Researcher: The target is a GyrI-like small molecule binding domain-containing protein from an unclassified Frankia, possibly just one domain of it. The site is a helical face bordered by loops, and the binder is a nanobody.

Target sequence: MHSNFSVKKEHPRLYSSKQNMFEIIDVPRAHFLMADGHGDPNTAPEYAEVVTALYTTSYAVRAVAKDELKRTHTVAPLEGLWSAKDLQVFHTREKGRWDWTIMIFQPDWITSAIVESALERVQEKKDLGAVKKVRFEEFLEGTCVQTLYVGPYDEEAPTISRMHDEFMPAEGLTPRGRHHEIYLSDARRTDPRRLRTIIRQPVESARK

Starting nanobody: EVQLVESGGGLVQAGGSLRLSCVASGIKFGTAFTAWYRQPPGNERDWVATIFRHFLASADSVKGRFTVSRDNAKNTLYLQMNSLEPEDTATYYCWDFLANIWGQGTLVTVSS

Predicted structure:
């Protein structure tokens, strides 16, 4: 029996960062369970169903891996990828114009076959249709800027603005890909002013 | 330690109503990620409804008949079940999917 895997312990540079400092990191290829959506999560009626499907599948994957490989892992933090045609919507938080992907990291030994077995368990006689939206995907994010944001979820805009308008230009970087958030805190047990979220932006070198 | 305790199950005639409760300790349901599942006799657990912060979702088979609500002062989630059918007979579980903790369940029997 292998020891329990926790992504926060095994990849601390990806799942921790420093408050009030921006850092440049290289994010390696990894696998995720993912599901997509559009619009403001507060008004999108399927958002809670998609989140349920993602967690239900993640725990089913954990069970299959324990049964078949005798390997255990802690289900990883929830992550979100957010995009819009105009980056200003993230600064102004015009959530109705966002596209989103929510996702949960999977350890390296989780195969497509294990995920298929887990999905069969979840879909069997279940009335959770959003499971059909869950995919298993490899994701290479590459070079990113990231920081630890500590505070309420709806007050992150100044931190995002400093990243995009101050740090990235000073470092000769431009944004690419999708805005990324990693939710590290259990909001049920944490003062909102102490909630910990990693804010990450894939970047590339600025061109003339 | 997070603990969940379901109650309110029992025997009810088809067409009747029942209200289930899920009482939590160690968390506050105002920000909880909690789902109701049910396990019919001899079958696997099926999803019924979810509360994700303030968002609600429910399975198609129960839409319009089952309603999830919350009383933050009592730290309690409710499942109001109306127009019950024999197919609703199951043990109903409250699940905290962030902590992966299940309650012990409460049995609902719907007789024809």
């Amino acid at each position: 029996m292998h020891s329990n895997f926790s992504v926060k312990k095994e990849h601390p540079r990806l799942y921790s960062s420093k408050q009030n400092m921006f850092e440049i990191i290289d994010v390696p290829r990894a696998h995720f369970l993912m599901a997509d959506g559009h619009g403001d999560p507060n008004t999108a009626p399927e958002y809670a169903e998609v989140v349920t499907a993602l967690y239900t599948t993640s725990y089913a994957v954990r069970a299959v891996a324990k049964d078949e490989l005798k390997r255990t892992h802690t289900v990883a933090p929830l992550e979100g990828l957010w995009s819009a045609k105009d980056l200003q919507v993230f600064h102004t938080r015009e959530k109705g114009r966002w596209d989103w992907t929510i996702m949960i990291f999977q350890p390296d030994w989780i195969t497509s076959a294990i995920v298929e077995s887990a999905l069969e368990r979840v879909q069997e006689k279940k009335d959770l249709g959003a499971v059909k939206k869950v995919r298993f995907e490899e994701f290479l994010e590459g070079t990113c800027v990231q920081t630890l944001y500590v505070g309420p979820y709806d007050e992150e805009a100044p931190t995002i603005s400093r990243m995009h308008d101050e740090f990235m230009p000073a470092e000769g970087l431009t944004p690419r890909g999708r805005h990324h958030e990693i939710y590290l805190s259990d909001a049920r047990r944490t003062d909102p002013r102490r909630l910990r979220t990693i804010i990450r932006q894939p970047v590339e070198s600025a061109r003339k | 330690e997070v603990q969940l305790v379901e109650s309110g199950g029992g025997l009810v005639q088809a067409g009747g109503s029942l209200r289930l409760s899920c009482v939590a300790s160690g968390i506050k349901f105002g920000t909880a990620f909690t789902a109701w599942y049910r396990q019919p006799p001899g079958n696997e657990r099926d999803w019924v409804a979810t509360i994700f912060r303030h968002f609600l979702a429910s399975a198609d088979s129960v839409k319009g008949r089952f309603t999830v609500s919350r009383d933050n002062a009592k730290n309690t989630l409710y499942l109001q079940m109306n127009s019950l059918e024999p197919e609703d007979t199951a043990t109903y579980y409250c699940w905290d999917f962030l902590a992966n903790i299940w309650g012990q369940g409460t049995l609902v029997t719907v007789s024809s």

How should I read the results?

Modeller: Every structure is predicted, and every verdict on binding is computed from those structures rather than measured. Numbering runs sequentially along each chain, without an antibody scheme. Initially, CDR2 lies near target Asn42 and Tyr47, CDR3 covers target Tyr55 and Tyr59, and CDR1 approaches target Arg188. Each step is compared with the working design, the best so far. Substitutions are always in the binder.

Researcher: In CDR2, Phe52 rests on target Tyr47 and Val51, and Ala59 on target Asp127. What about Phe52 to Leu with Ala59 to Ile?

Modeller: The calculation disfavors them and yields no reliable pose. Losing the ring or crowding Asp127 could be responsible.

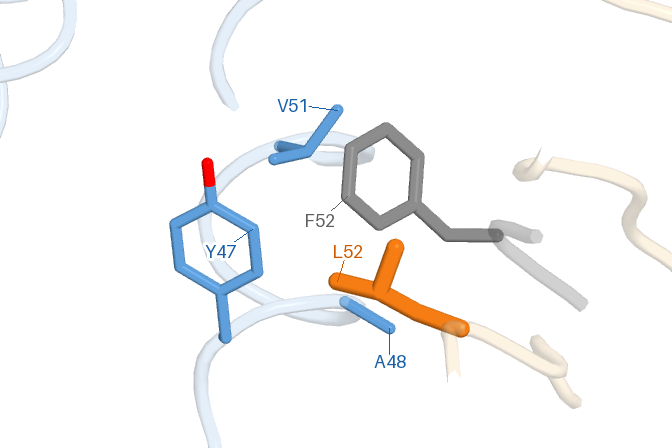
Phe52 to Leu, overlaid on the earlier pose near target Tyr47, Ala48 and Val51, with the old side chain gray, the new orange and target residues blue. In every panel, a dashed line is a polar contact in that particular model; the description keeps to bonds found in a majority of the models.

Researcher: Next are Ile27 to Thr in CDR1 and Leu98 to Ile in CDR3. Both original residues touch target Arg188, and Leu98 also meets target Tyr55 and, through a backbone hydrogen bond, Tyr59.

Modeller: This pair is disfavored, and its placement is uncertain. Threonine offers less nonpolar surface, while isoleucine branches nearer the backbone than leucine. Either might disturb the packing.

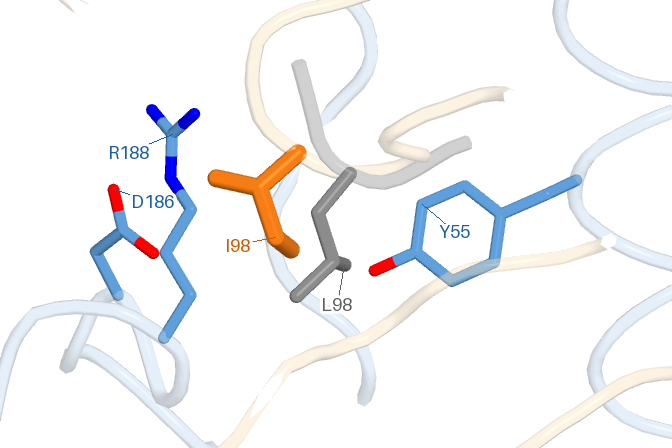
Leu98 to Ile beside target Tyr55, Asp186 and Arg188.

Researcher: Suppose Leu98 to Ile comes with Ala99 to Val, where the alanine only grazes target Tyr59 and Arg188?

Modeller: Again the calculation disfavors the variant, leaving no trustworthy pose. The shared Ile98 suggests that early branching suits this loop poorly, but it is never tested alone.

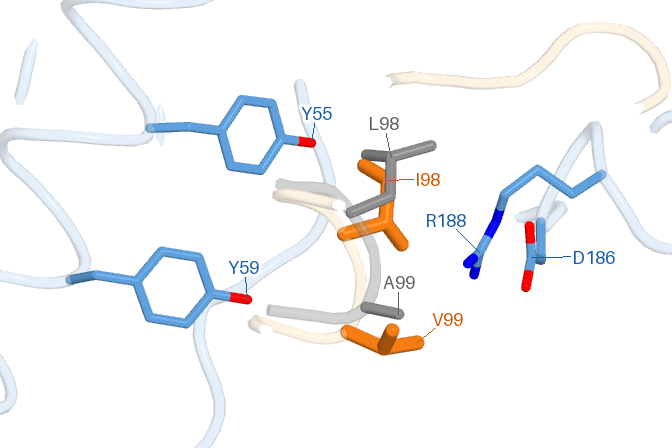
Leu98 to Ile and Ala99 to Val near target Tyr55, Tyr59 and Arg188.

Researcher: What about Phe52 to Val, at the contact with target Tyr47 and Val51, plus Leu56 to Thr, which just brushes target Pro45 and Ala48?

Modeller: They are disfavored, with no dependable arrangement. Both reduce nonpolar surface in CDR2, which may matter in this starting design.

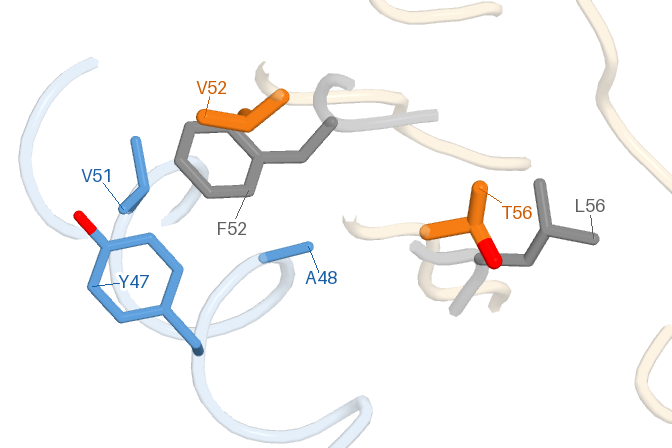
Phe52 to Val and Leu56 to Thr near target Tyr47, Ala48 and Val51.

Researcher: Gly30 in CDR1 has no lasting contact, while Phe55 in CDR2 lies against target Pro41, Asn42, Tyr47 and Ala48. How do Gly30 to Glu and Phe55 to Ala fare?

Modeller: The calculation favors them, and they enter the working design. Ala55 forms a backbone-to-backbone hydrogen bond with target Asn42 and touches Thr43, while Glu30 finds no steady partner. Binder Phe33 gains target Tyr47 and Val51, although binder His54 loses its hydrogen bond to Asn42. Removing the ring may let the backbones approach, though Glu30 could also contribute.

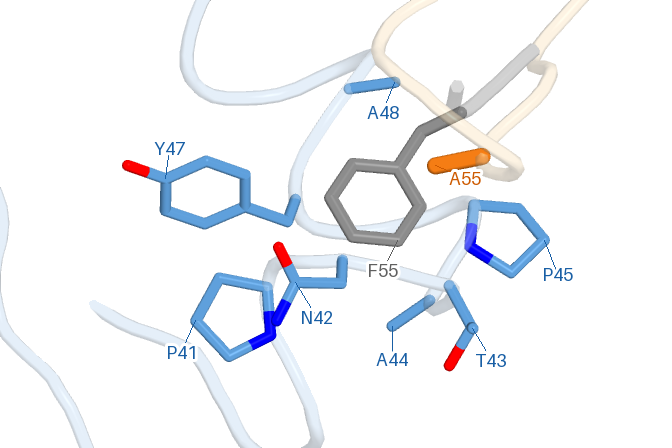
Phe55 to Ala beside target Pro41, Asn42, Thr43 and Tyr47.

Researcher: Now Lys28 to Arg and Phe97 to Trp. Lys28 pairs its backbone with that of target Arg188. Phe97 sits on target Val51, Thr52 and Tyr55, with a backbone hydrogen bond to Tyr59.

Modeller: These are strongly disfavored, and no convincing pose emerges. Arginine preserves the charge, so the larger ring pressing on the helix is the likelier cause.

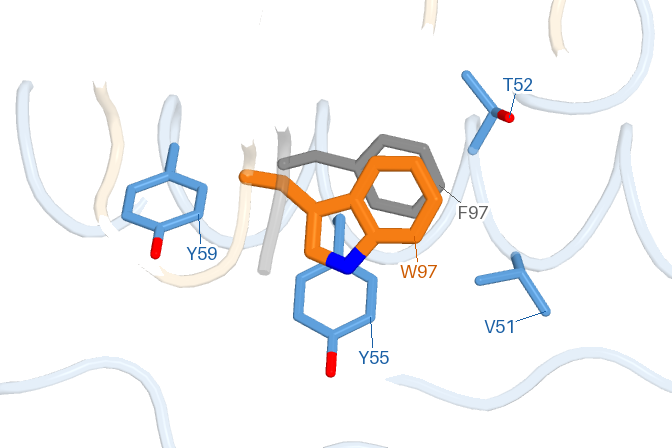
Phe97 to Trp against target Val51, Thr52, Tyr55 and Tyr59.

Researcher: Leu56 hardly reaches target Pro45, whereas Asp96 in CDR3 forms a salt bridge with target Arg188. What follows from Leu56 to Tyr and Asp96 to Gly?

Modeller: The calculation is essentially indifferent, so the working design stays. Tyr56 only skims the target, and Gly96 has no stable contact. The salt bridge seems dispensable here, unless the tyrosine somehow compensates.

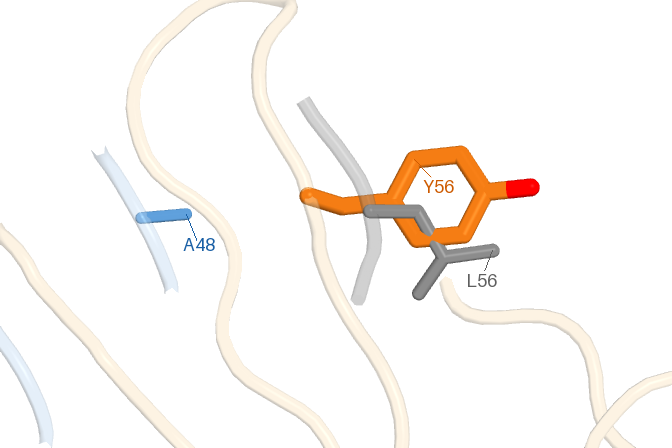
Leu56 to Tyr near target Ala48.

Researcher: And Asp96 to Gly together with Phe33 to Leu, in the CDR1 position resting on target Tyr47 and Val51?

Modeller: That combination is heavily disfavored and cannot be placed with confidence. Since Gly96 was tolerated in the previous step, suspicion falls on Leu33, or on altering both contacts at once.

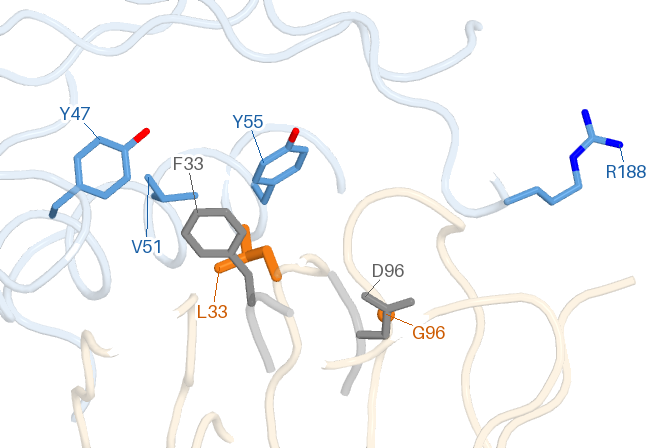
Phe33 to Leu and Asp96 to Gly near target Tyr47, Val51 and Arg188.

Researcher: Take Phe33 to Pro at that same contact, with Asn100 to Glu in CDR3, where the asparagine leans on target Tyr59.

Modeller: The calculation strongly favors this pair, and both are carried forward. Pro33 keeps Val51, while Glu100 keeps Tyr59 and adds a salt bridge to target Arg62. The pose shifts: binder Lys28 reaches target Thr190, Glu30 meets target Pro192, and Thr31 hydrogen-bonds to target Arg189, which is now also the partner of Asp96. The new charge pair and a proline-stiffened CDR1 could both help. Evidently position 33 can do without an aromatic ring.

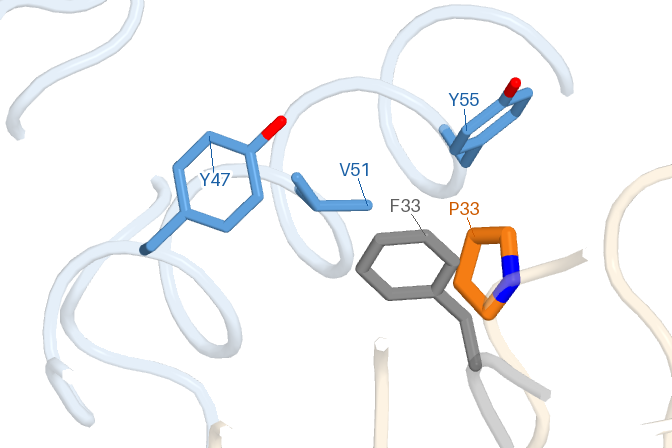
Phe33 to Pro near target Tyr47, Val51 and Tyr55.

Researcher: How do Lys28 to Arg and Phe97 to Trp fare in this pose? Lys28 now pairs backbones with target Arg189 and touches Thr190, and Phe97 covers target Thr52, Tyr55 and Tyr59.

Modeller: They are disfavored here too. Trp97 retains the phenylalanine's contacts, but neighboring binder Trp95 loses target Tyr59. Arg28 gives up the backbone bond and scarcely reaches Thr190. The bigger ring may displace its neighbor without adding useful packing.

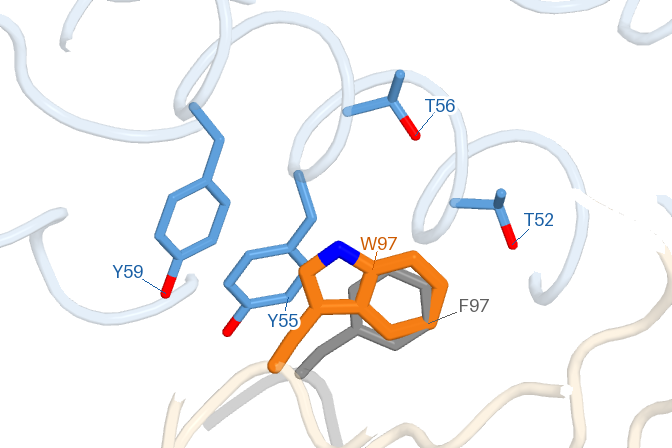
Phe97 to Trp beside target Thr52, Tyr55, Thr56 and Tyr59.

Researcher: Phe52 now touches target Tyr47, and Leu98 lies against target Tyr55, Ser185 and Arg189. What of Phe52 to Val with Leu98 to Ser?

Modeller: The pair is neither favored nor disfavored, and is not kept. Val52 meets target Tyr47, Ala48 and Val51, while Ser98 makes only glancing contact. Binder Thr31 and Asp96 lose their bonds to Arg189, but binder Val2 and Ile27 gain target Arg188, perhaps offsetting that.

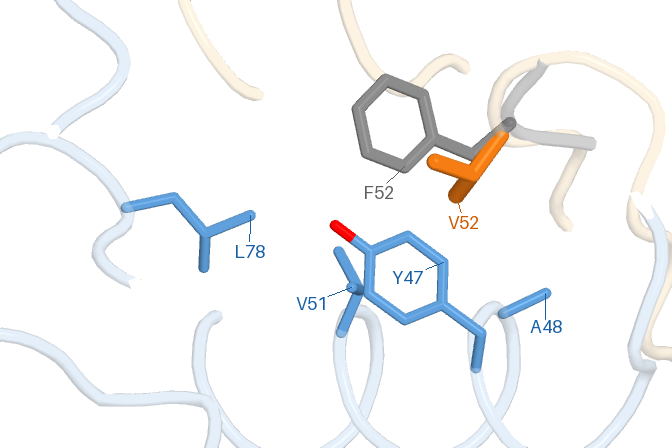
Phe52 to Val among target Tyr47, Ala48, Val51 and Leu78.

Researcher: Consider Asp96 to Asn and Glu100 to His. These acids pair with target Arg189 and Arg62, respectively.

Modeller: The calculation disfavors this by a wide margin. Both salt bridges disappear: Asn96 has no persistent contact, and His100 keeps only target Tyr59. Binder Thr31 also loses target Arg189 and Pro192. Charge complementarity probably matters, and because the Asp96 bridge has been lost before without a net penalty, Glu100 may matter more.

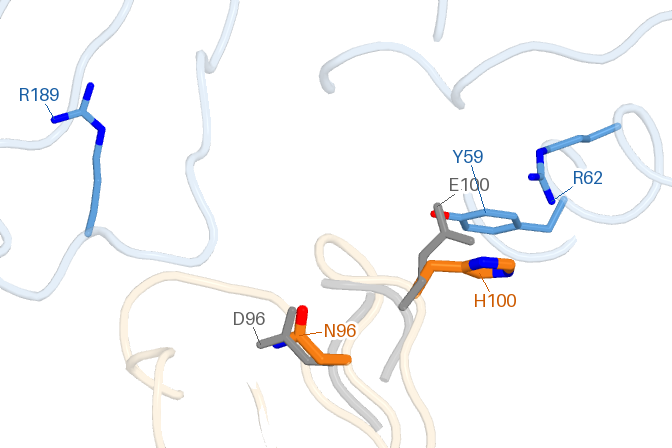
Glu100 to His and Asp96 to Asn near target Tyr59, Arg62 and Arg189.

Researcher: What if Phe52 to Val, beside target Tyr47, accompanies Ala99 to Asn, where the alanine is just within reach of target Ala187 and Arg189?

Modeller: The result is about level, so neither is adopted. Val52 again fits against Tyr47, Ala48 and Val51, and Asn99 hydrogen-bonds to the backbone of Ala187. However, binder Phe97 loses packing on target Tyr59, and Leu98 on target Ser185. The gains and losses may simply cancel.

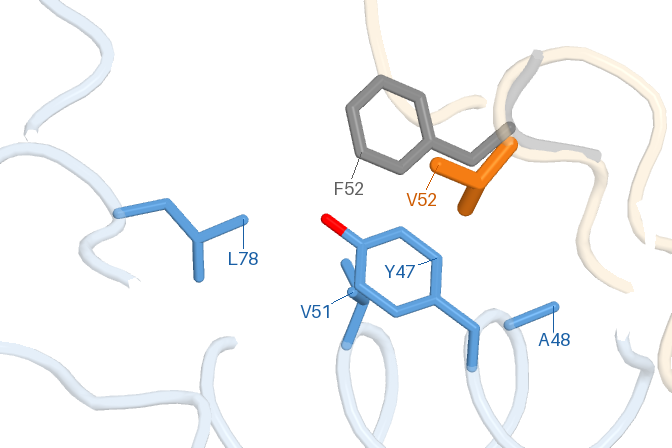
Phe52 to Val near target Tyr47, Ala48, Val51 and Leu78.

Researcher: Next, Lys28 to Arg with His54 to Arg. The original residues make backbone-to-backbone bonds with target Arg189 and Asn42, respectively.

Modeller: The calculation shows no real preference, and the working design stands. Arg28 touches target Thr190 without its backbone bond. Arg54 keeps its own and adds packing on target Asn42 and Thr43. This tolerance of Arg28 points toward Trp97 as the earlier liability, although Arg54 could be masking a cost.

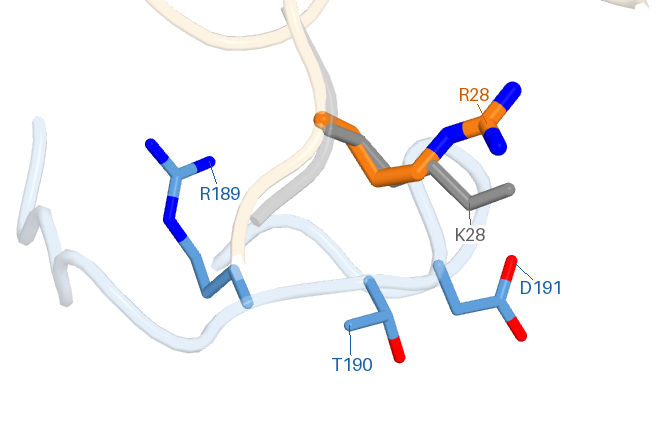
Lys28 to Arg beside target Arg189, Thr190 and Asp191.

Researcher: And Phe52 to Trp with His54 to Tyr, at the contacts with target Tyr47 and Asn42?

Modeller: These come out disfavored. Yet Trp52 hydrogen-bonds to Tyr47 and reaches target Tyr153, and Tyr54 preserves the backbone bond, so the contacts do not explain the result.

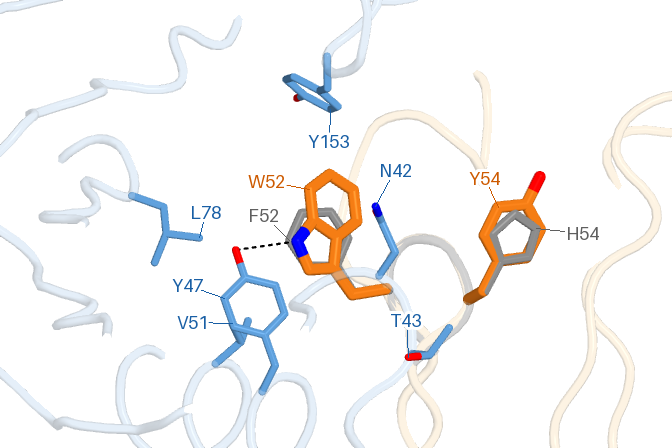
Phe52 to Trp and His54 to Tyr near target Asn42, Tyr47 and Tyr153.

Researcher: Ala32 lightly touches target Arg189, and Arg53 rests against target Asn42 and Tyr153. What happens with Ala32 to Gly and Arg53 to Phe?

Modeller: They are strongly disfavored by the calculation, which gives no credible pose. Glycine may loosen CDR1, and a rigid ring may fit poorly where a flexible, charged side chain lay.

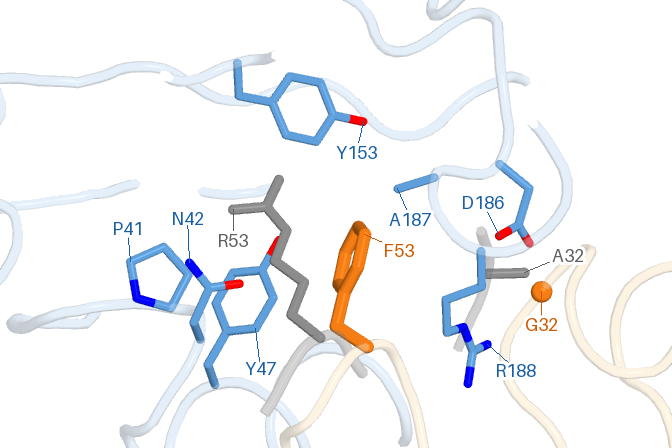
Arg53 to Phe and Ala32 to Gly near target Asn42, Tyr153 and Ala187.

Researcher: What about Ile27 to Glu and Thr50 to Tyr? Ile27 skirts target Ala187, Arg189 and Thr190, while Thr50 in CDR2 hydrogen-bonds to target Thr52.

Modeller: The calculation sharply disfavors them, and the binder's position becomes uncertain. Tyrosine may be too large for that close polar contact, though a charge at position 27 could also unsettle CDR1.

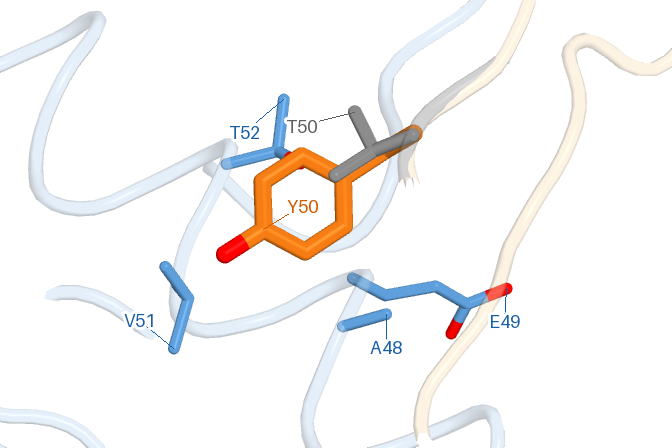
Thr50 to Tyr, overlaid on the earlier pose near target Ala48, Glu49, Val51 and Thr52.

Researcher: Which design comes out best overall?

Modeller: The one combining Gly30 to Glu, Phe33 to Pro, Phe55 to Ala and Asn100 to Glu. It is strongly favored over the start, with a confidently predicted interface.

Final nanobody: EVQLVESGGGLVQAGGSLRLSCVASGIKFETAPTAWYRQPPGNERDWVATIFRHALASADSVKGRFTVSRDNAKNTLYLQMNSLEPEDTATYYCWDFLAEIWGQGTLVTVSS

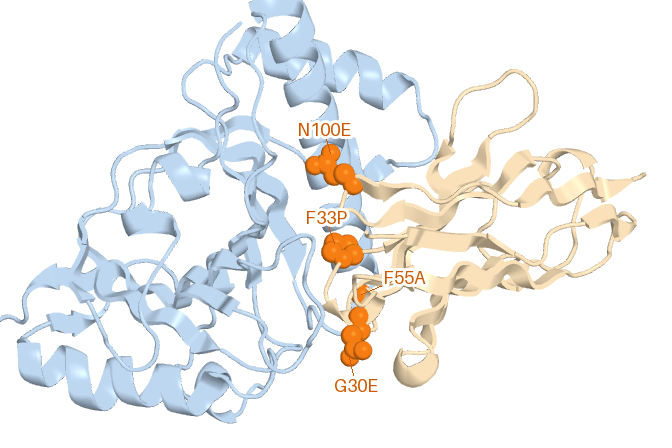
The whole final complex, with the target pale blue, the binder pale orange and side chains that differ from the start as orange spheres.

Researcher: So what does this target want from a binder?

Modeller: The predictions favor nonpolar packing on its helical face, with acidic partners for the nearby arginines. Binder Trp95, Phe97 and Leu98 cover the patch around target Tyr55 and Tyr59, while Glu100 pairs with target Arg62 and Asp96 with target Arg189. In CDR1, they favor compact Pro33 on target Val51, with Glu30 and Thr31 against the loop carrying Arg189 and Pro192.

In CDR2, the favored design has small Ala55 bonding through its backbone to target Asn42, Arg53 against target Tyr153, and Thr50 hydrogen-bonded to target Thr52. Position 52 accepts phenylalanine or valine in the final pose. Framework Trp47 and Ser61 hold the edge near target Asp127.

Because substitutions always come in pairs, individual blame remains an inference. Still, the predictions argue against removing both CDR3 acids, and suggest avoiding tryptophan at binder positions 52 and 97, aromatic rings at 50 and 53, leucine at 33 and isoleucine at 98.